# Minibinder design against an Araneoidea metalloendopeptidase

The target is a metalloendopeptidase from Araneoidea.

Target sequence: MMAGVKNPRFRWPGYPGRGVVPYVIDPSVRGISRLILQGMEQYHKHTCIKFVPRTNERDYIRIFYGKGCWSIIGKSGGRQDLSLGYGCAYIGLVVHELGHAIGLFHEHQRSDRDKYINIFPRNVIQGEMHNFERTNPNNELIFTRYDYNSIMHYGNYAFSVRPNVLPTMQAKNGQKLYDPFEKPGFVESDIYAIKKFYQC

Starting binder sequence: MKLRLDADARAVAAEHGLTPEEVEAAAQRALDDPESREPIMGHGMSLTLVRVVVDGRTFRLVLDKDGELMHAQEVEPR

Predicted complex (target, then binder):
Amino acid sequence: MMAGVKNPRFRWPGYPGRGVVPYVIDPSVRGISRLILQGMEQYHKHTCIKFVPRTNERDYIRIFYGKGCWSIIGKSGGRQDLSLGYGCAYIGLVVHELGHAIGLFHEHQRSDRDKYINIFPRNVIQGEMHNFERTNPNNELIFTRYDYNSIMHYGNYAFSVRPNVLPTMQAKNGQKLYDPFEKPGFVESDIYAIKKFYQC
Amino acid sequence: MKLRLDADARAVAAEHGLTPEEVEAAAQRALDDPESREPIMGHGMSLTLVRVVVDGRTFRLVLDKDGELMHAQEVEPR
């Protein structure tokens, strides 16, 4: 099942039934505005999440060119920044980071993930092992079956000391795992989970 | 985590009118307080997000695994 932050204070206005996310596309990422809007459109087409251009809302996301790709998880209050820096200009990464912004966790960090994947700590870059810590079940809502193809799932070599050589995780059913930049966006389980998360 | 303030991190502090020493002291105190942490996720990187108070002003600081200051934002108090 895809997991999101349990406490409803982290959901965007309109919950339950909608999630309205005001946004600003900072000039630093204006060159990929079309890609950002395309990622937002996947949410509009399939879920009750609505990304709207900010006017005067106190709580909003600012999408900018920072160091790497990252997002605060859920609504944190006030302006919150979402970074799409070098290497982040892929539709799958845009959809992935917007998923964090609405409150979604990583699929491979689900509290039940050990039923579905093997982790290989020996192959993880020194100091990065906490990226494989399971989400605390007391802070997690799980909505769907575990889906290896989720836009929130990382690939076989995430955080590997030797990318493309030494896997850090493997699916127990033997299928290949892909990183978000390799994916076109949502799979059906992602859509279902977001609809349940916001009670669309 | 041990904080590290290189030239880039010093520039971030200066943009907000803070000395590097003020940022380091406040961030270290916040790292010791679980209530100061907020959930953040980075793609391909390990990040820590803390809220700190410096001279009555509140900031969000984004730190990498080595304690480098990746980002700072002045925010309203809780």

All structures and binding outcomes here are computed predictions, with no experimental measurements behind them.

## 1. P39→V

The starting binder is the first template. Its loop residue P39 rests against target I73, and their backbones share a hydrogen bond. With valine, predicted affinity is essentially unchanged, and the template stays. Valine keeps both interactions and finds no new partner, although binder M41 picks up target F105.

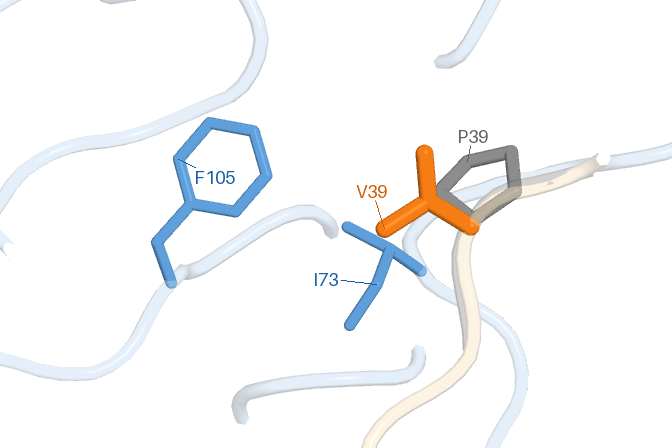
P39→V near target I73 and F105, with the old side chain gray, the new one orange and target residues blue. These views use one predicted model apiece and draw its polar contacts as dashes; some don't hold up in repeat predictions, and the text doesn't count them.

## 2. P39→L + V62→L

Leucine replaces both P39, beside target I73, and V62, which meets target W70 from the binder's third strand. Predicted affinity increases, and this design becomes the template. L39 retains the I73 interactions and reaches target V5, while L62 stays on W70. Fuller hydrophobic contact may explain the gain, but neither substitution can be credited alone.

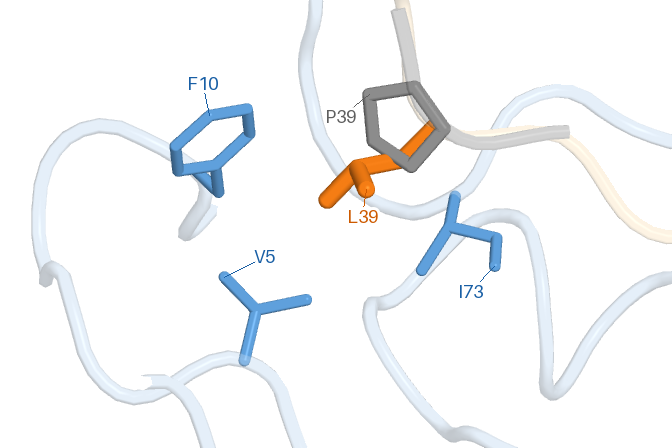
P39→L with target V5, F10 and I73.

## 3. H71→Y

On the binder's fourth strand, H71 lies against target F64 and W70 and hydrogen-bonds to D81. Tyrosine leaves predicted affinity about level and is not kept. It reproduces those interactions and adds packing against D81, perhaps offset by the loss of a salt bridge between binder D8 and target K67.

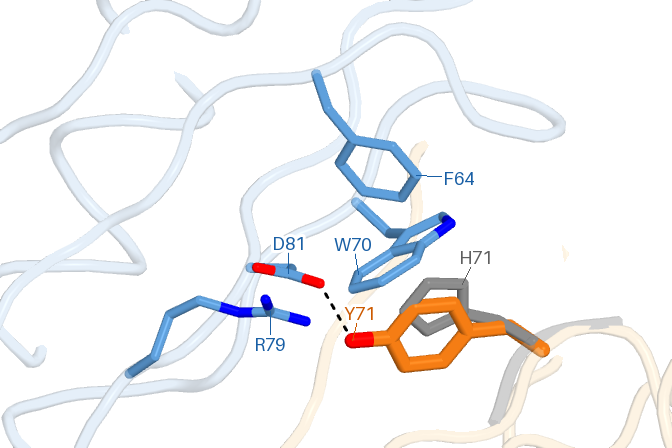
H71→Y among target F64, W70, R79 and D81.

## 4. D32→A

D32, in the binder's second helix, has no lasting contact with the target. The alanine design is comparable by the score, so the template stands. Alanine also stays clear of the target. The bridge from binder D8 to target K67 disappears again, suggesting that it contributes little.

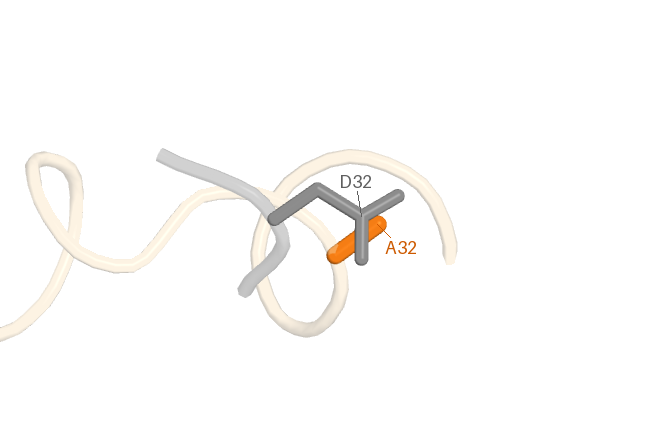
D32→A, with no target residue near enough to show.

## 5. R60→E

From the binder's third strand, R60 leans on target I72 and hydrogen-bonds to S76 and the R79 backbone. Predicted affinity is far lower with glutamate, so arginine stays. No reliable bound arrangement emerges. Glutamate is shorter, oppositely charged and unable to donate arginine's hydrogen bonds, so an anchor is probably lost.

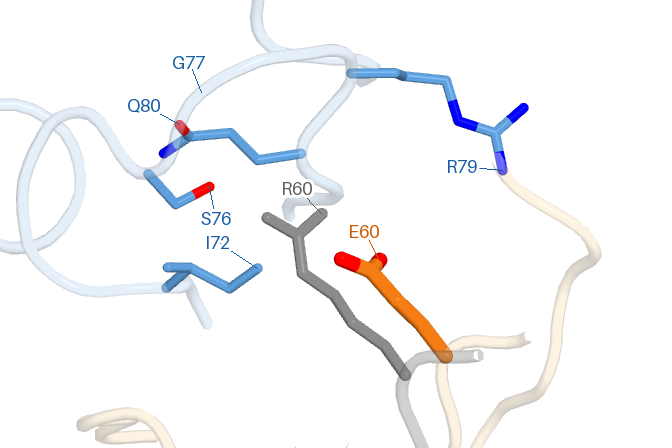
R60→E beside target I72, S76, G77, R79 and Q80.

## 6. M70→W + Q73→K

Both positions lie on the binder's fourth strand: M70 touches target K67, while Q73 contacts target R79 and hydrogen-bonds to its backbone. This design is a much poorer predicted binder and is dropped. Its placement on the target is uncertain. Tryptophan may be too bulky, or lysine may be repelled by R79, but the effects cannot be separated.

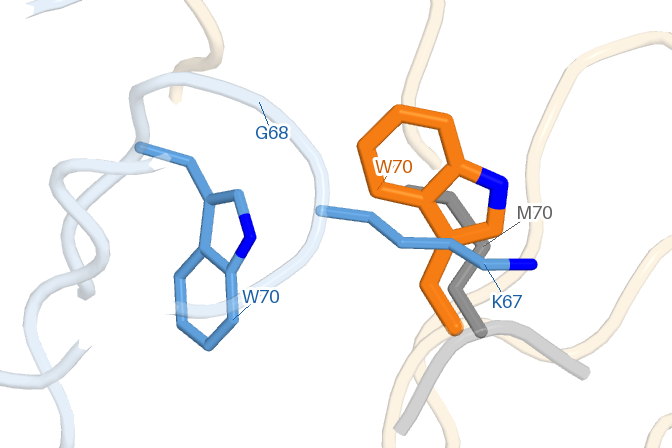
Binder M70→W near target K67, G68 and W70.

## 7. M41→Y

M41, on the binder's first strand, pairs its backbone with target S71 and sits among I73, H100, F105 and H106. Predicted affinity holds roughly steady with tyrosine, and the template is retained. Y41 preserves these contacts and adds a hydrogen bond to target Q109, which may only repay the cost of removing water from the polar groups.

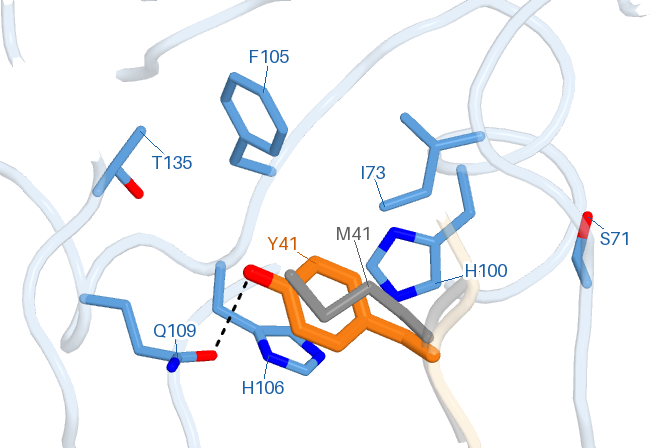
M41→Y with target S71, I73, H100, F105, H106, Q109 and T135.

## 8. H43→L

Binder loop residue H43 nestles against target C69, L93 and Y154, hydrogen-bonding to Y154 and, backbone to backbone, to C69. Leucine is predicted to diminish binding and is set aside. It keeps the packing and backbone bond and reaches target P180, but loses the Y154 hydrogen bond. Binder S46 also loses bonds to target E128 and N131. Nonpolar contact alone seems insufficient here.

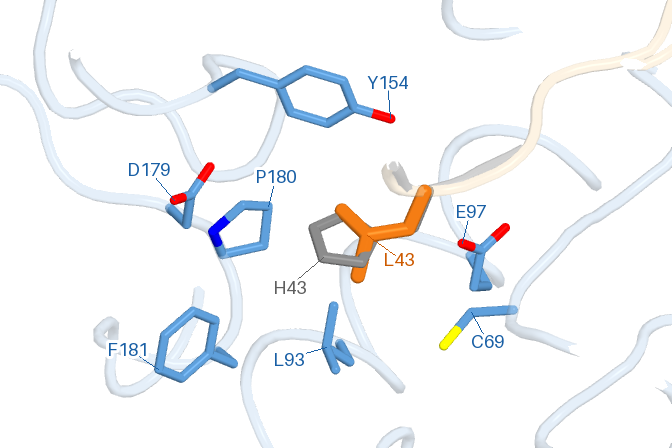
H43→L among target C69, L93, E97, Y154, D179, P180 and F181.

## 9. H43→Y

The same histidine, next to target C69, L93 and Y154, now becomes tyrosine. Predicted affinity is higher, making this the new template. Y43 keeps those neighbors, extends to target D179, P180 and F181, and hydrogen-bonds to D179 in place of Y154. A longer ring with a polar tip likely offers what leucine cannot, outweighing a lost bond between the binder's S46 backbone and target E128.

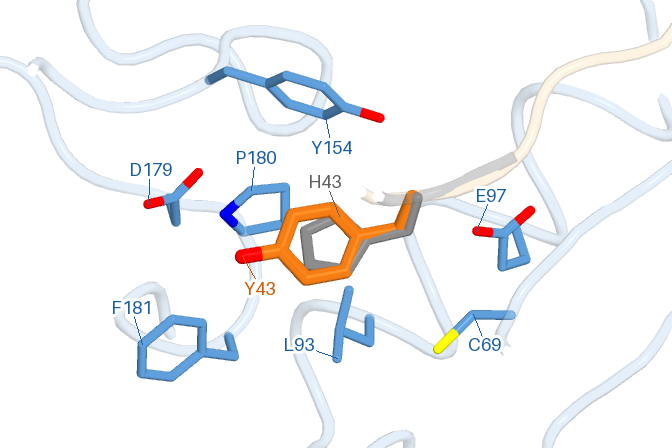
H43→Y among target C69, L93, E97, Y154, D179, P180 and F181.

## 10. Y43→A + R51→P

Binder Y43 fills the site between target L93 and F181, whereas R51, on the binder's second strand, only grazes target S76. With alanine and proline in their places, predicted affinity decreases sharply, and neither is kept. The complex cannot be modelled with confidence. Alanine removes the ring and proline can break strand pairing, so either or both could be responsible.

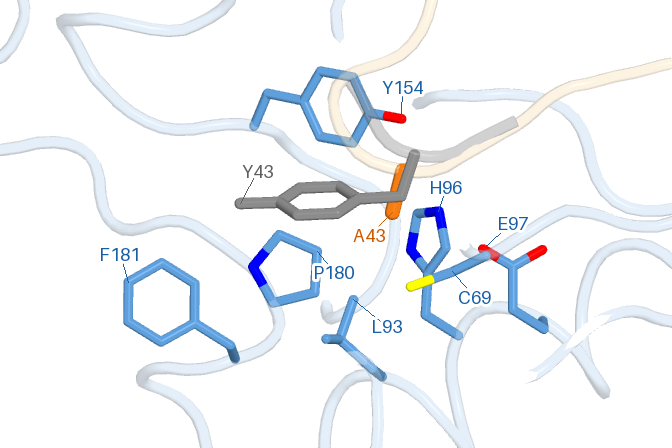
Y43→A with target C69, L93, H96, E97, Y154, P180 and F181.

## 11. M41→E

Binder M41 still pairs with target S71 and contacts I73, H100, F105 and H106. The glutamate design is superior by the score and becomes the template. E41 keeps all but the F105 contact. Elsewhere, binder L39 reaches target F10, and binder R60 regains a bond to the target's G77 backbone.

Target H100 and H106 belong to a typical zinc-binding motif, a setting that might suit a carboxylate better than methionine or tyrosine. That is conjecture, since E41 shows no new contact of its own.

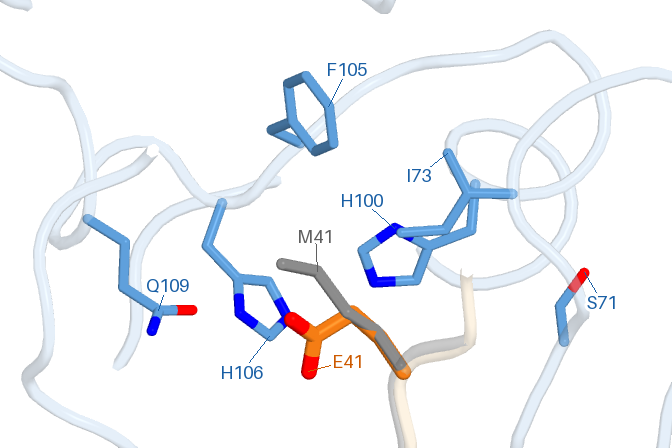
M41→E beside target S71, I73, H100, F105, H106 and Q109.

## 12. I40→R

I40, on the binder's first strand, fits against target W70, S71 and I72. Arginine is predicted to diminish binding greatly, so isoleucine remains. R40 merely brushes target S71, I72, I73 and H130. Binder L39 loses target F10, and binder G44 and S46 lose hydrogen bonds to target Y154 and N131, respectively. A long, charged side chain probably fits this hydrophobic patch badly and unsettles its neighbors.

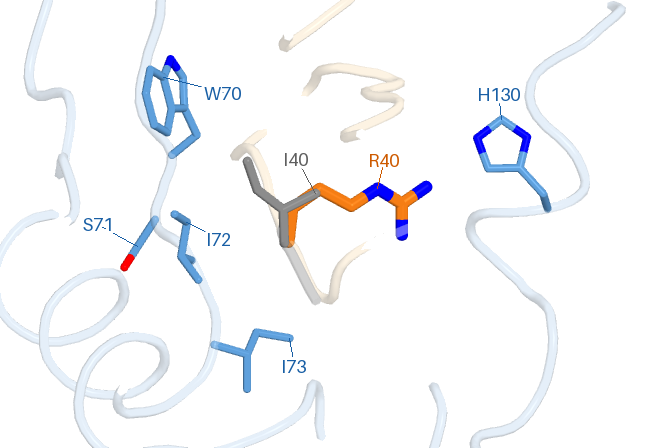
I40→R near target W70, S71, I72, I73 and H130.

## 13. M45→F

Binder loop residue M45 lies over target G68. With phenylalanine, predicted affinity is lower, and the template is unchanged. The ring still meets G68, but the backbone of binder G44 loses its hydrogen bond to target Y154. The stiffer side chain may displace the loop.

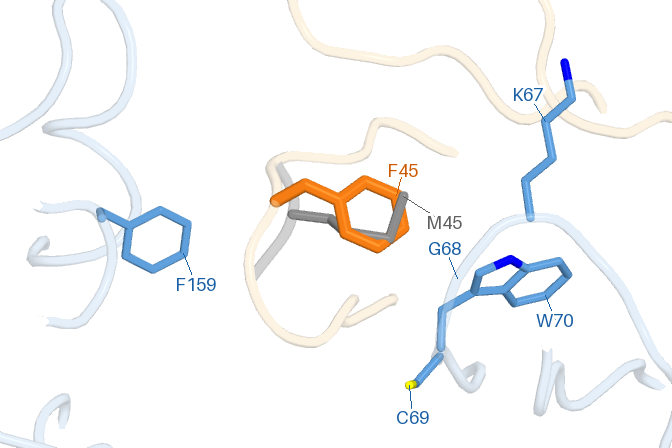
M45→F with target K67, G68, C69, W70 and F159.

## 14. Y43→M + R60→S

Binder Y43 hydrogen-bonds to target D179 amid extensive packing, and binder R60 bonds to target S76 and the G77 and R79 backbones. The double substitution is far inferior by the score and is discarded. No dependable binding geometry is found. Losing both the aromatic ring and arginine's reach plausibly weakens two anchors, though each one's share is unknown.

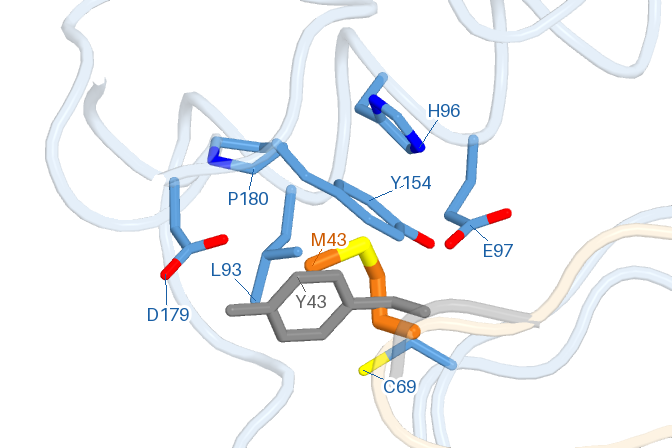
Y43→M among target C69, L93, H96, E97, Y154, D179 and P180.

## 15. M45→F + L63→I

Binder M45 covers target G68, while L63, on the binder's third strand, makes no consistent target contact. Predicted affinity is much lower with this pair, which is not adopted. F45 again touches G68, and the bond from binder G44 to target Y154 is again lost, though binder E68 gains a salt bridge to target K67.

The drop exceeds that of M45→F alone, implicating I63, at least in this combination. The contacts do not explain the difference; disturbed packing within the binder is one possibility.

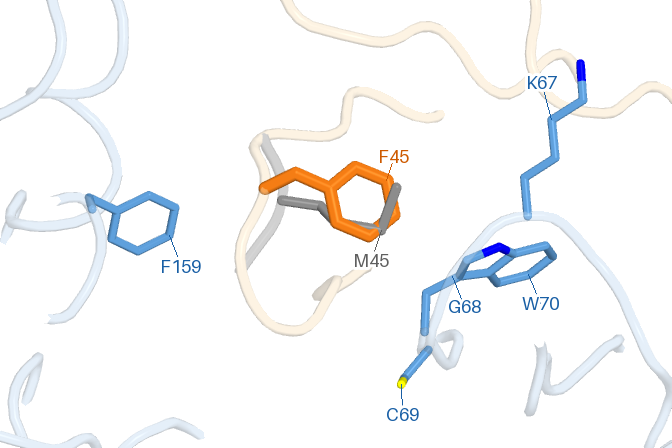
M45→F in the paired design, beside target K67, G68, C69, W70 and F159.

## 16. Q73→Y

Binder Q73 lies along target R79 and hydrogen-bonds to its backbone. Tyrosine makes no appreciable difference to predicted affinity, so glutamine stays. Y73 keeps those interactions and also engages target D81. Binder E38 and R51 gain hydrogen bonds to the target's S76–G77 loop, while binder S46 loses packing against target H130. Added contacts evidently need not yield a better prediction.

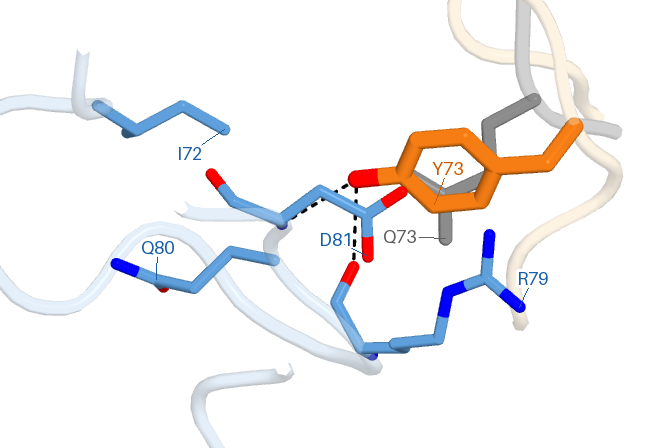
Q73→Y near target I72, R79, Q80 and D81.

## What the predictions favor

Design 11 is the best overall, carrying P39→L + M41→E + H43→Y + V62→L. Its predicted affinity is far higher than the starting binder's, and its interface is modelled with confidence.

Final binder sequence: MKLRLDADARAVAAEHGLTPEEVEAAAQRALDDPESRELIEGYGMSLTLVRVVVDGRTFRLLLDKDGELMHAQEVEPR

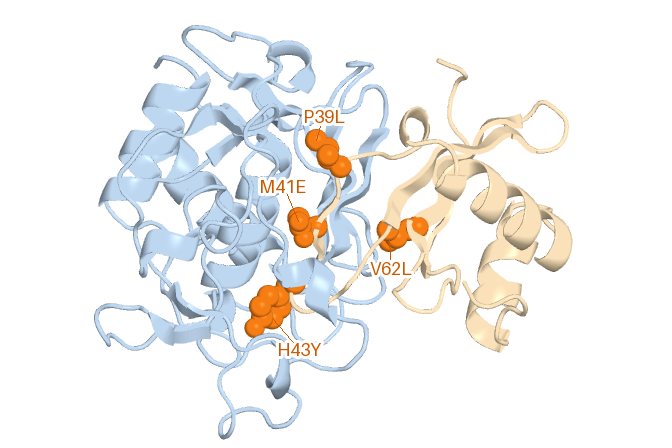
The final complex, with the target pale blue, the binder pale orange and side chains that differ from the start as orange spheres.

The predictions favor a binder whose residues 39, 41 and 43 pair backbones with target I73, S71 and C69. Along this segment they prefer compact, hydrophobic isoleucine at 40, glutamate at 41 beside the target's histidines, and tyrosine at 43, combining aromatic packing with a hydrogen bond to target D179. Leucines at binder positions 39 and 62 are favored as a pair. Binder R60 appears to supply essential reach and hydrogen-bond donors for the target's S76–R79 stretch, and flexible methionine is preferred at 45.

The predictions argue against arginine at binder position 40, leucine at 43, phenylalanine at 45 and glutamate at 60. R51→P, L63→I, M70→W and Q73→K also merit caution, though they appear only in combinations. Tyrosine at 41, 71 or 73 is tolerated but brings no predicted gain over the original residue.